# A helical minibinder against a YdhG-like domain

An arginine on a loop of the target, a YdhG-like domain-containing protein from Bacillales, offers a binder both a positive charge and a long side chain to lean on. Nearby lie tyrosine-rich strands and further loops, which a 75-residue minibinder meets mainly with its third and fourth helices.

Target sequence: MLDIFTDTTGYEAKMWGPSIIGFGSYHYKYKTGHEGDAPLVGFSPRKAKISLYLMLDESVREELLPKLGKHTSGKTCVYINKLEDIDIEVLKALINQSIKFLKETYPD

Starting binder: DSLSMREAVEDFFKSVDKETSEKKKEEVFSVVDKMEKSSDSEEKEALFDEAEALLDEFDSPDALNLIIYIQQFLQ

Backbone model:
Amino acid sequence: MLDIFTDTTGYEAKMWGPSIIGFGSYHYKYKTGHEGDAPLVGFSPRKAKISLYLMLDESVREELLPKLGKHTSGKTCVYINKLEDIDIEVLKALINQSIKFLKETYPD
Amino acid sequence: DSLSMREAVEDFFKSVDKETSEKKKEEVFSVVDKMEKSSDSEEKEALFDEAEALLDEFDSPDALNLIIYIQQFLQ
């Protein structure tokens, strides 16, 4: 998992709290004045799953998630049980799409 | 200065365009309030899983930002 994200993104892994492993960063600022930083992509090993933190627009989700392999998802997060269940090349494509989306949305 | 978890959730609900039921808002507030009061790291991680699932029902990139923000309070 770490090697795939490191090699695909070119970023070193950083901890974002106790269990989120993130790569790269972007800065967001809301109209209310709230601002913060978040990773361009990341994952978190959970007790029963691995959460993938990928910022994807609807068209990318519709095109690529059906090709990923065994997963579940909500509106934003993607969940897998183990790396062996998924297609690594599709995962790399999703990682690159998250970075593209965020660089277009938060151009810094 | 940085917002508390509760303040960040309040701010998130101001930023979403969709109407959110008061029951859904109360569920999210309840979980983050429990996380803030907890001193047990396993309990906080379980509460984080609950918060993640609730926020993942929102079709907004701001939900993912909030999920990441909340994790950093569990340190």
């Amino acid at each position: 998992m770490l090697d795939i994200f490191t090699d695909t993104t070119g970023y070193e892994a950083k901890m974002w709290g106790p269990s989120i492993i993130g790569f790269g960063s972007y800065h967001y600022k809301y109209k209310t004045g709230h601002e913060g930083d978040a990773p361009l992509v990341g994952f978190s090993p959970r007790k029963a799953k691995i959460s993938l933190y990928l910022m994807l627009d609807e068209s990318v989700r519709e095109e690529l998630l059906p090709k990923l392999g065994k997963h579940t998802s909500g509106k934003t997060c993607v969940y897998i049980n183990k790396l062996e269940d998924i297609d690594i090349e599709v995962l790399k494509a999703l990682i690159n799409q998250s970075i593209k989306f965020l660089k277009e949305t938060y151009p810094d | 200065d940085s917002l508390s978890m509760r303040e960040a959730v309040e701010d998130f609900f101001k930023s979403v365009d969709k109407e959110t039921s008061e029951k859904k808002k109360e569920e999210v507030f309840s979980v983050v309030d429990k996380m803030e009061k907890s001193s047990d790291s396993e309990e906080k991680e379980a509460l984080f899983d609950e918060a993640e699932a609730l926020l993942d029902e929102f079709d907004s990139p701001d939900a993912l930002n909030l999920i990441i923000y909340i994790q950093q309070f569990l340190q």

All structures and outcomes here are computed predictions, untested by experiment. Each trial mutates the running best and is compared with it.

## Helix 3 and the central strands

The first trial, E52->H/Q75->E, is expected to hurt badly. In helix 3, the binder's E52 forms a salt bridge with target K49 and hydrogen bonds to S51 and Y53. Histidine keeps the bond to Y53 and packs against target C77 and Y79, but gives up the other polar links. At the binder's tail, E75 adds target P18 to its contact with G17. The lost carboxylate at 52 is a plausible cause, though the mutations are not separated.

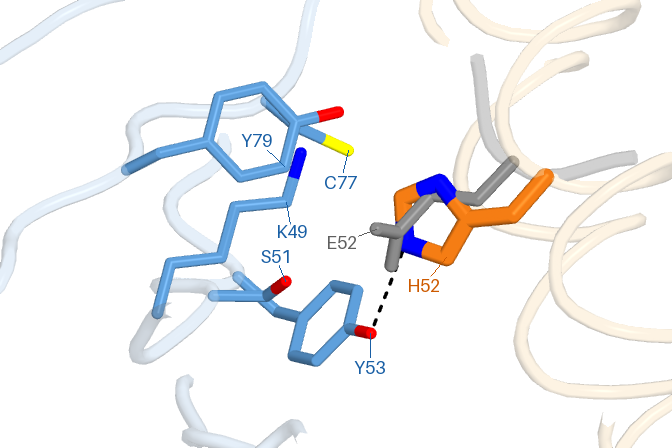
E52->H beside target K49, S51 and Y53, with the old side chain gray, the new one orange and target residues blue. In every panel, a dashed line is a polar contact in that particular model; only those that persist from model to model count as bonds in the text.

With E52->F/L64->P, predicted affinity decreases sharply. Phenylalanine rests against target S51, Y53, C77 and Y79, without glutamate's charge or hydrogen bonds. In helix 4, proline leaves target Y53 while touching M55 and T76, and it may also strain the helix. Either mutation could be responsible.

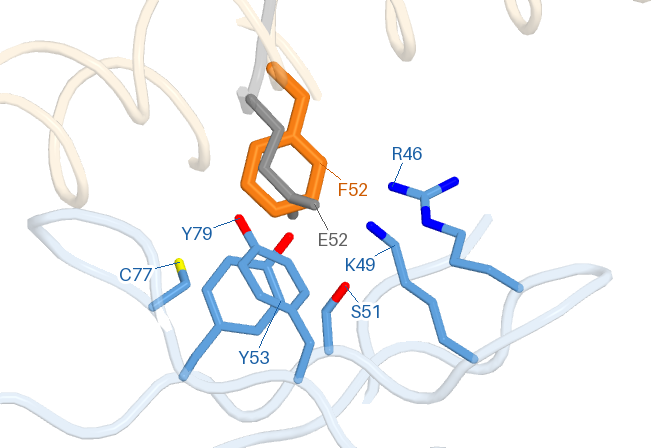
E52->F with target K49, S51, Y53 and Y79.

## The rim and the lysine-bearing loop

L3->F/D62->N leaves predicted affinity about the same. Near the binder's N terminus, phenylalanine lies against target H34 as leucine does. In helix 4, asparagine preserves aspartate's hydrogen bond and packing with target Y30, suggesting that this contact needs no charge.

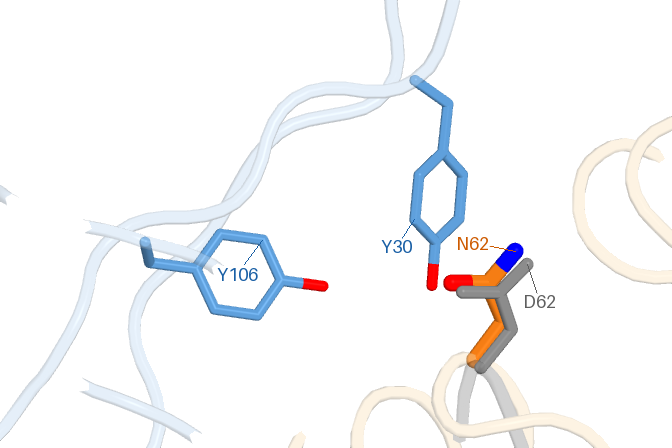
D62->N near target Y30 and Y106.

D56->I is predicted to destabilize the complex. The binder's D56, in helix 3, hydrogen bonds to the target backbone from G74 to C77 and to the side chains of T76 and Y79. Isoleucine retains packing and a backbone link to K75, but its hydrocarbon side chain cannot accept hydrogen bonds, which probably explains the cost. The binder's E52 also loses its salt bridge to target K49.

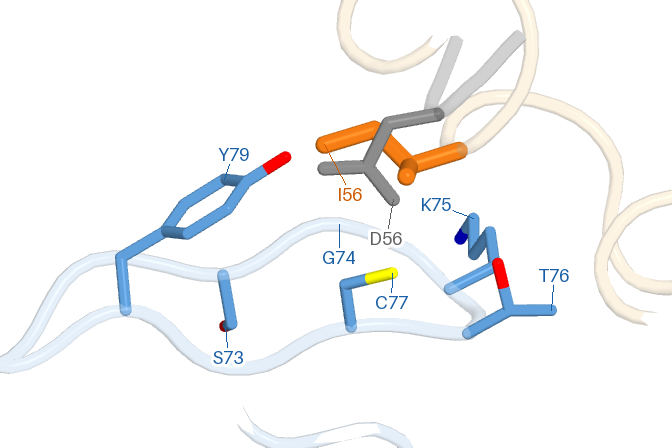
D56->I beside the target's G74 to C77 loop and Y79.

F58->Y/Q75->S is expected to make little difference. Either ring at binder loop position 58 only grazes target K75 and T76. At the tail, serine gives up glutamine's packing on target G17 and just brushes P18. Both positions appear peripheral.

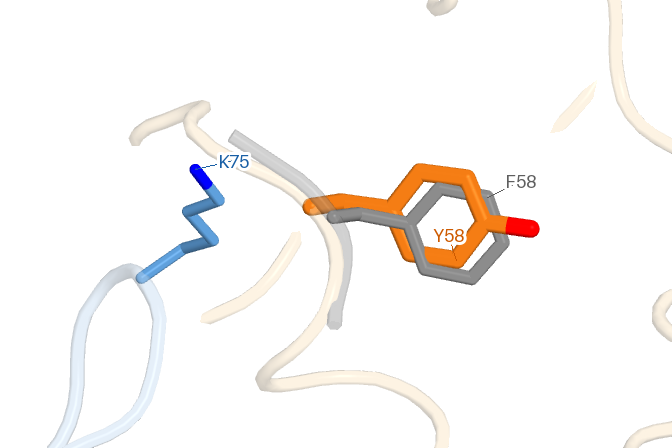
F58->Y near target K75.

## The arginine and the hydrophobic patch

E45->M is expected to help, and it joins the running best. The binder's E45, in helix 3, has a salt bridge and a backbone hydrogen bond with target R46, whereas methionine makes only glancing contact with P18, S19 and R46. The binder's E52 now gains a salt bridge to R46. Removing a competing acid may free the arginine for this partner, but that is an inference.

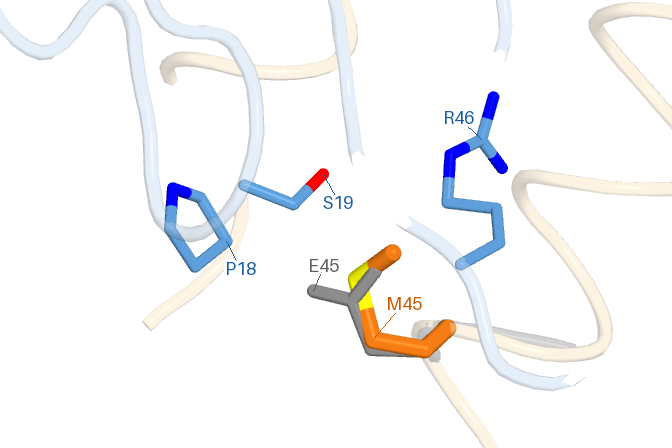
E45->M near target P18, S19 and R46.

Predicted affinity decreases with L64->F. Leucine in helix 4 sits against target Y53, M55 and T76, and the larger ring also reaches Y26 and P39. However, the binder's D62 and N65 lose their hydrogen bonds to target Y30, although the backbone of D62 makes a new one. The extra bulk may shift the helix away from its polar partners.

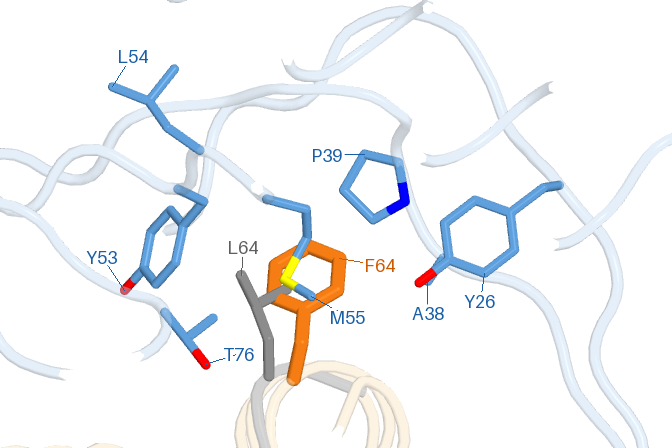
L64->F among target Y26, P39, Y53, M55 and T76.

## The loops on either side

D56->S is expected to hurt. Serine still holds target K75 and T76 through its backbone and touches C77, but aspartate's side-chain bonds to the loop and Y79 disappear. So do the binder's salt bridge to target K49 and its bonds from D62 and N65 to Y30. A short hydroxyl seems a poor substitute for a carboxylate here.

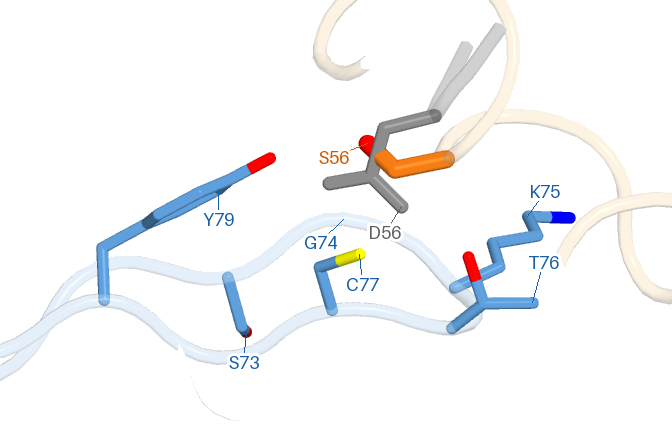
D56->S beside the target's G74 to C77 loop and Y79.

Q71->H has no clear effect on predicted affinity. Glutamine, late in helix 4, lies along target G17 to I20 and hydrogen bonds to the backbone and side chain of S19. Histidine, with similar reach and polar atoms, keeps these contacts and adds a bond to the backbone of I20.

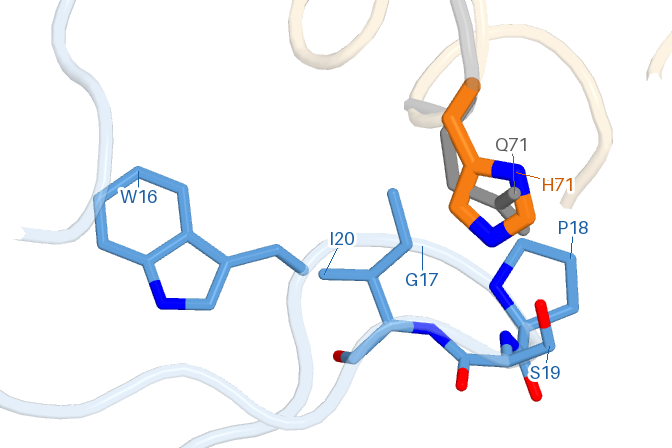
Q71->H along target G17, P18, S19 and I20.

The pair D56->N/L64->F is predicted to destabilize the complex. Asparagine keeps much of the hydrogen bonding to the target loop but loses the bonds to G74 and Y79, while phenylalanine again extends to target Y26 and P39. Since L64->F is unfavorable alone, the effect of asparagine remains uncertain.

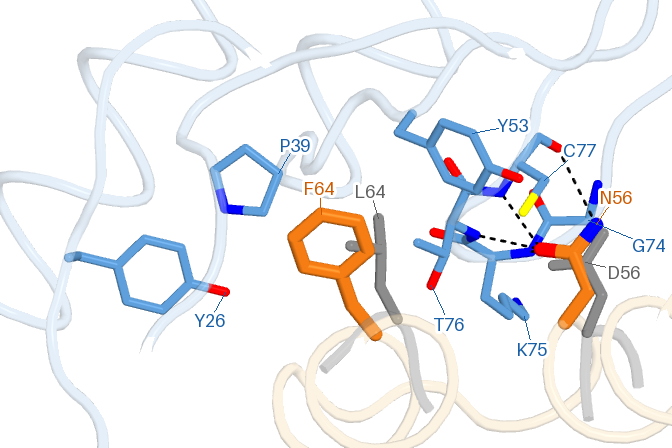
D56->N/L64->F with target Y26, P39, Y53 and G74 to C77.

## The center and the tryptophan loop

E52->M brings a large decrease in predicted affinity. In the running best, this glutamate pairs with target R46 and K49 and hydrogen bonds to S51 and Y53. Methionine loses all of these and merely packs against C77 and Y79. As a single mutation, it points directly to the value of a charged hydrogen-bond acceptor here.

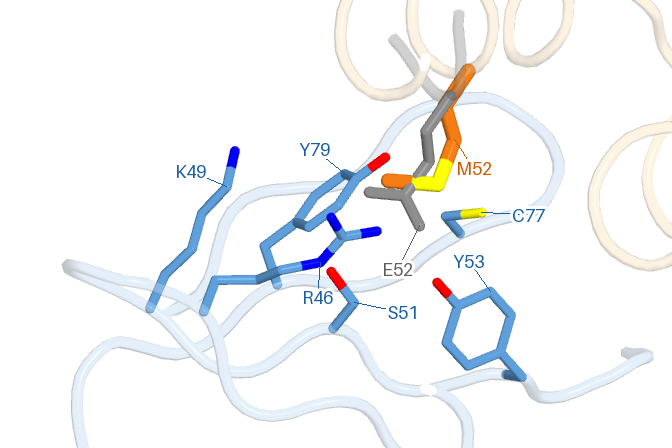
E52->M with target R46, K49, S51, Y53, C77 and Y79.

L64->F/Q71->N is expected to hurt. The ring at 64 reaches target Y26, and the binder's D62 and N65 again lose their bonds to Y30. The shorter asparagine still bonds to target S19 and finds the backbone of W16, but lets go of G17 and P18. L64->F could account for the outcome by itself.

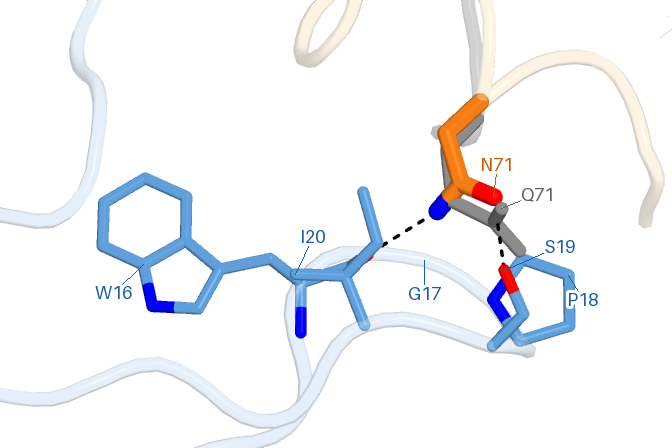
Q71->N beside target W16, S19 and I20.

## The binder's ends and helical faces

Predicted affinity increases with D1->S/L3->F, and both mutations are carried forward. The binder's D1 has no lasting contact with the target, but serine packs against E35, perhaps because like charges no longer repel. Phenylalanine covers target G33 as well as H34. The earlier pair containing L3->F was neutral, which hints at a role for serine, but neither mutation is tested alone.

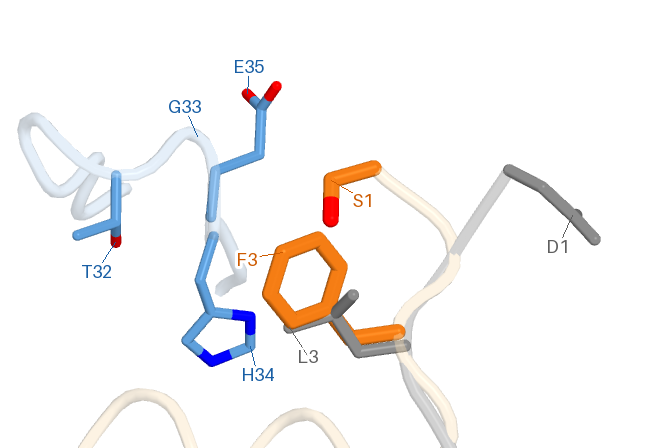
D1->S/L3->F beside target G33, H34 and E35.

L74->I is expected to neither help nor hurt. Both isomers, at the end of helix 4, pack against target P18, which seems indifferent to their branching.

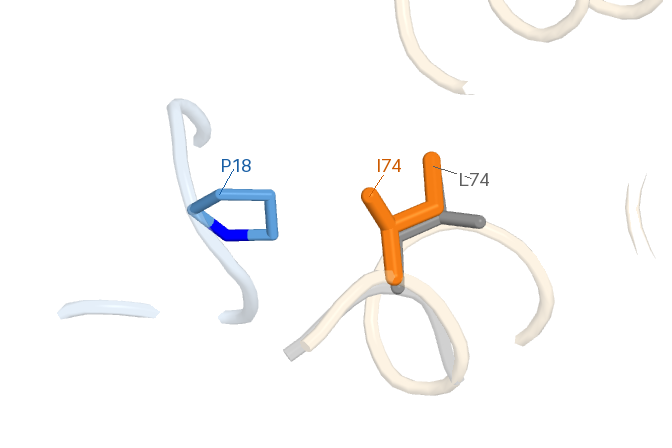
L74->I against target P18.

E52->W/D59->W is predicted to destabilize the complex severely. Tryptophan at 52 packs on target S51, Y53 and C77 and bonds to Y79, but forfeits the salt bridges to R46 and K49. At binder loop position 59, where aspartate touches only target K75, tryptophan spreads over M55, L56, D57 and F101 too. The added packing does not compensate. The outcome fits the other losses of E52, although W59 may contribute.

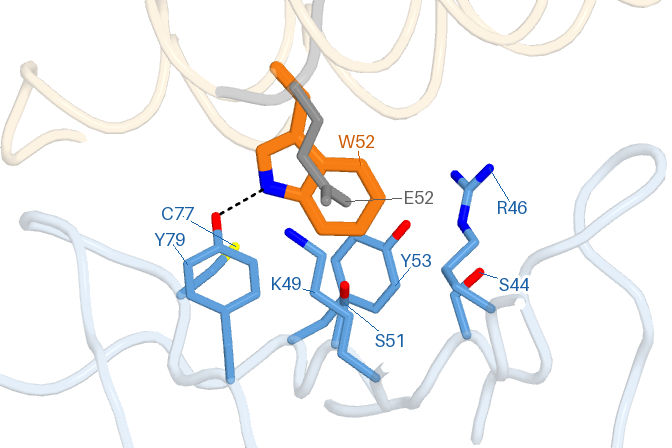
E52->W with target R46, K49, S51, Y53 and Y79.

With F48->Y, predicted affinity is essentially unchanged. Either ring in helix 3 leans on target R46, and the hydroxyl finds no target partner. Elsewhere, the binder gains hydrogen bonds to target T32 and H34 and loses others to Y30.

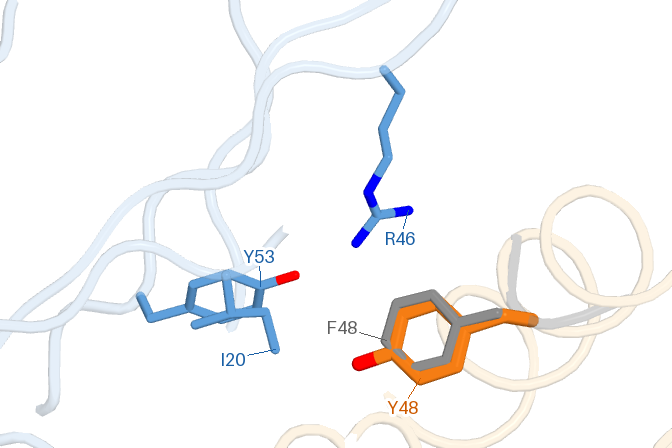
F48->Y near target I20, R46 and Y53.

## The interface as a whole

The best design carries D1->S/L3->F/E45->M. Its predicted affinity is higher than that of the starting binder, and its interface is modelled with confidence.

Final binder: SSFSMREAVEDFFKSVDKETSEKKKEEVFSVVDKMEKSSDSEEKMALFDEAEALLDEFDSPDALNLIIYIQQFLQ

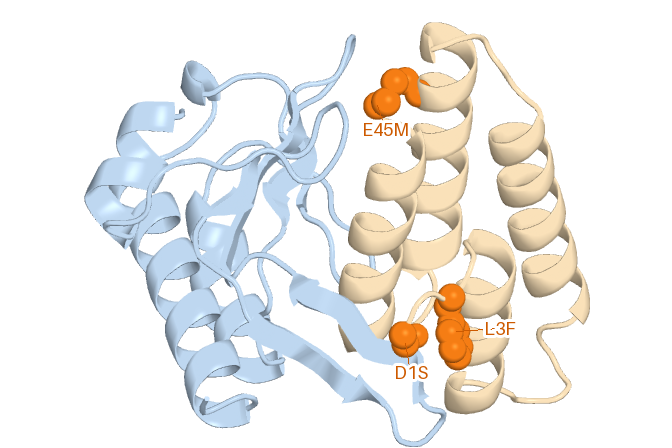
The final complex, with the target pale blue, the binder pale orange and the mutated side chains as orange spheres.

The predictions favor a binder anchored by acids in helix 3: glutamate at 52 for target R46, K49, S51 and Y53, and aspartate at 56 for the G74 to C77 loop and Y79. An aromatic ring at binder 48 and the binder's D49 also engage R46, while methionine is preferred to another acid at 45.

In helix 4, they favor leucine at 64 against target Y53 and M55, polar side chains at 62 and 65 for Y30, and glutamine or histidine at 71 for S19. The binder's I68, never varied, packs on target W16, I20 and P39. Serine at binder 1 with phenylalanine at 3 suits the target's G33 to E35 edge, and positions 58, 74 and 75 tolerate the modest changes tried. The predictions argue against enlarging position 64 to phenylalanine and, above all, against trading the polar networks at 52 and 56 for more nonpolar contact.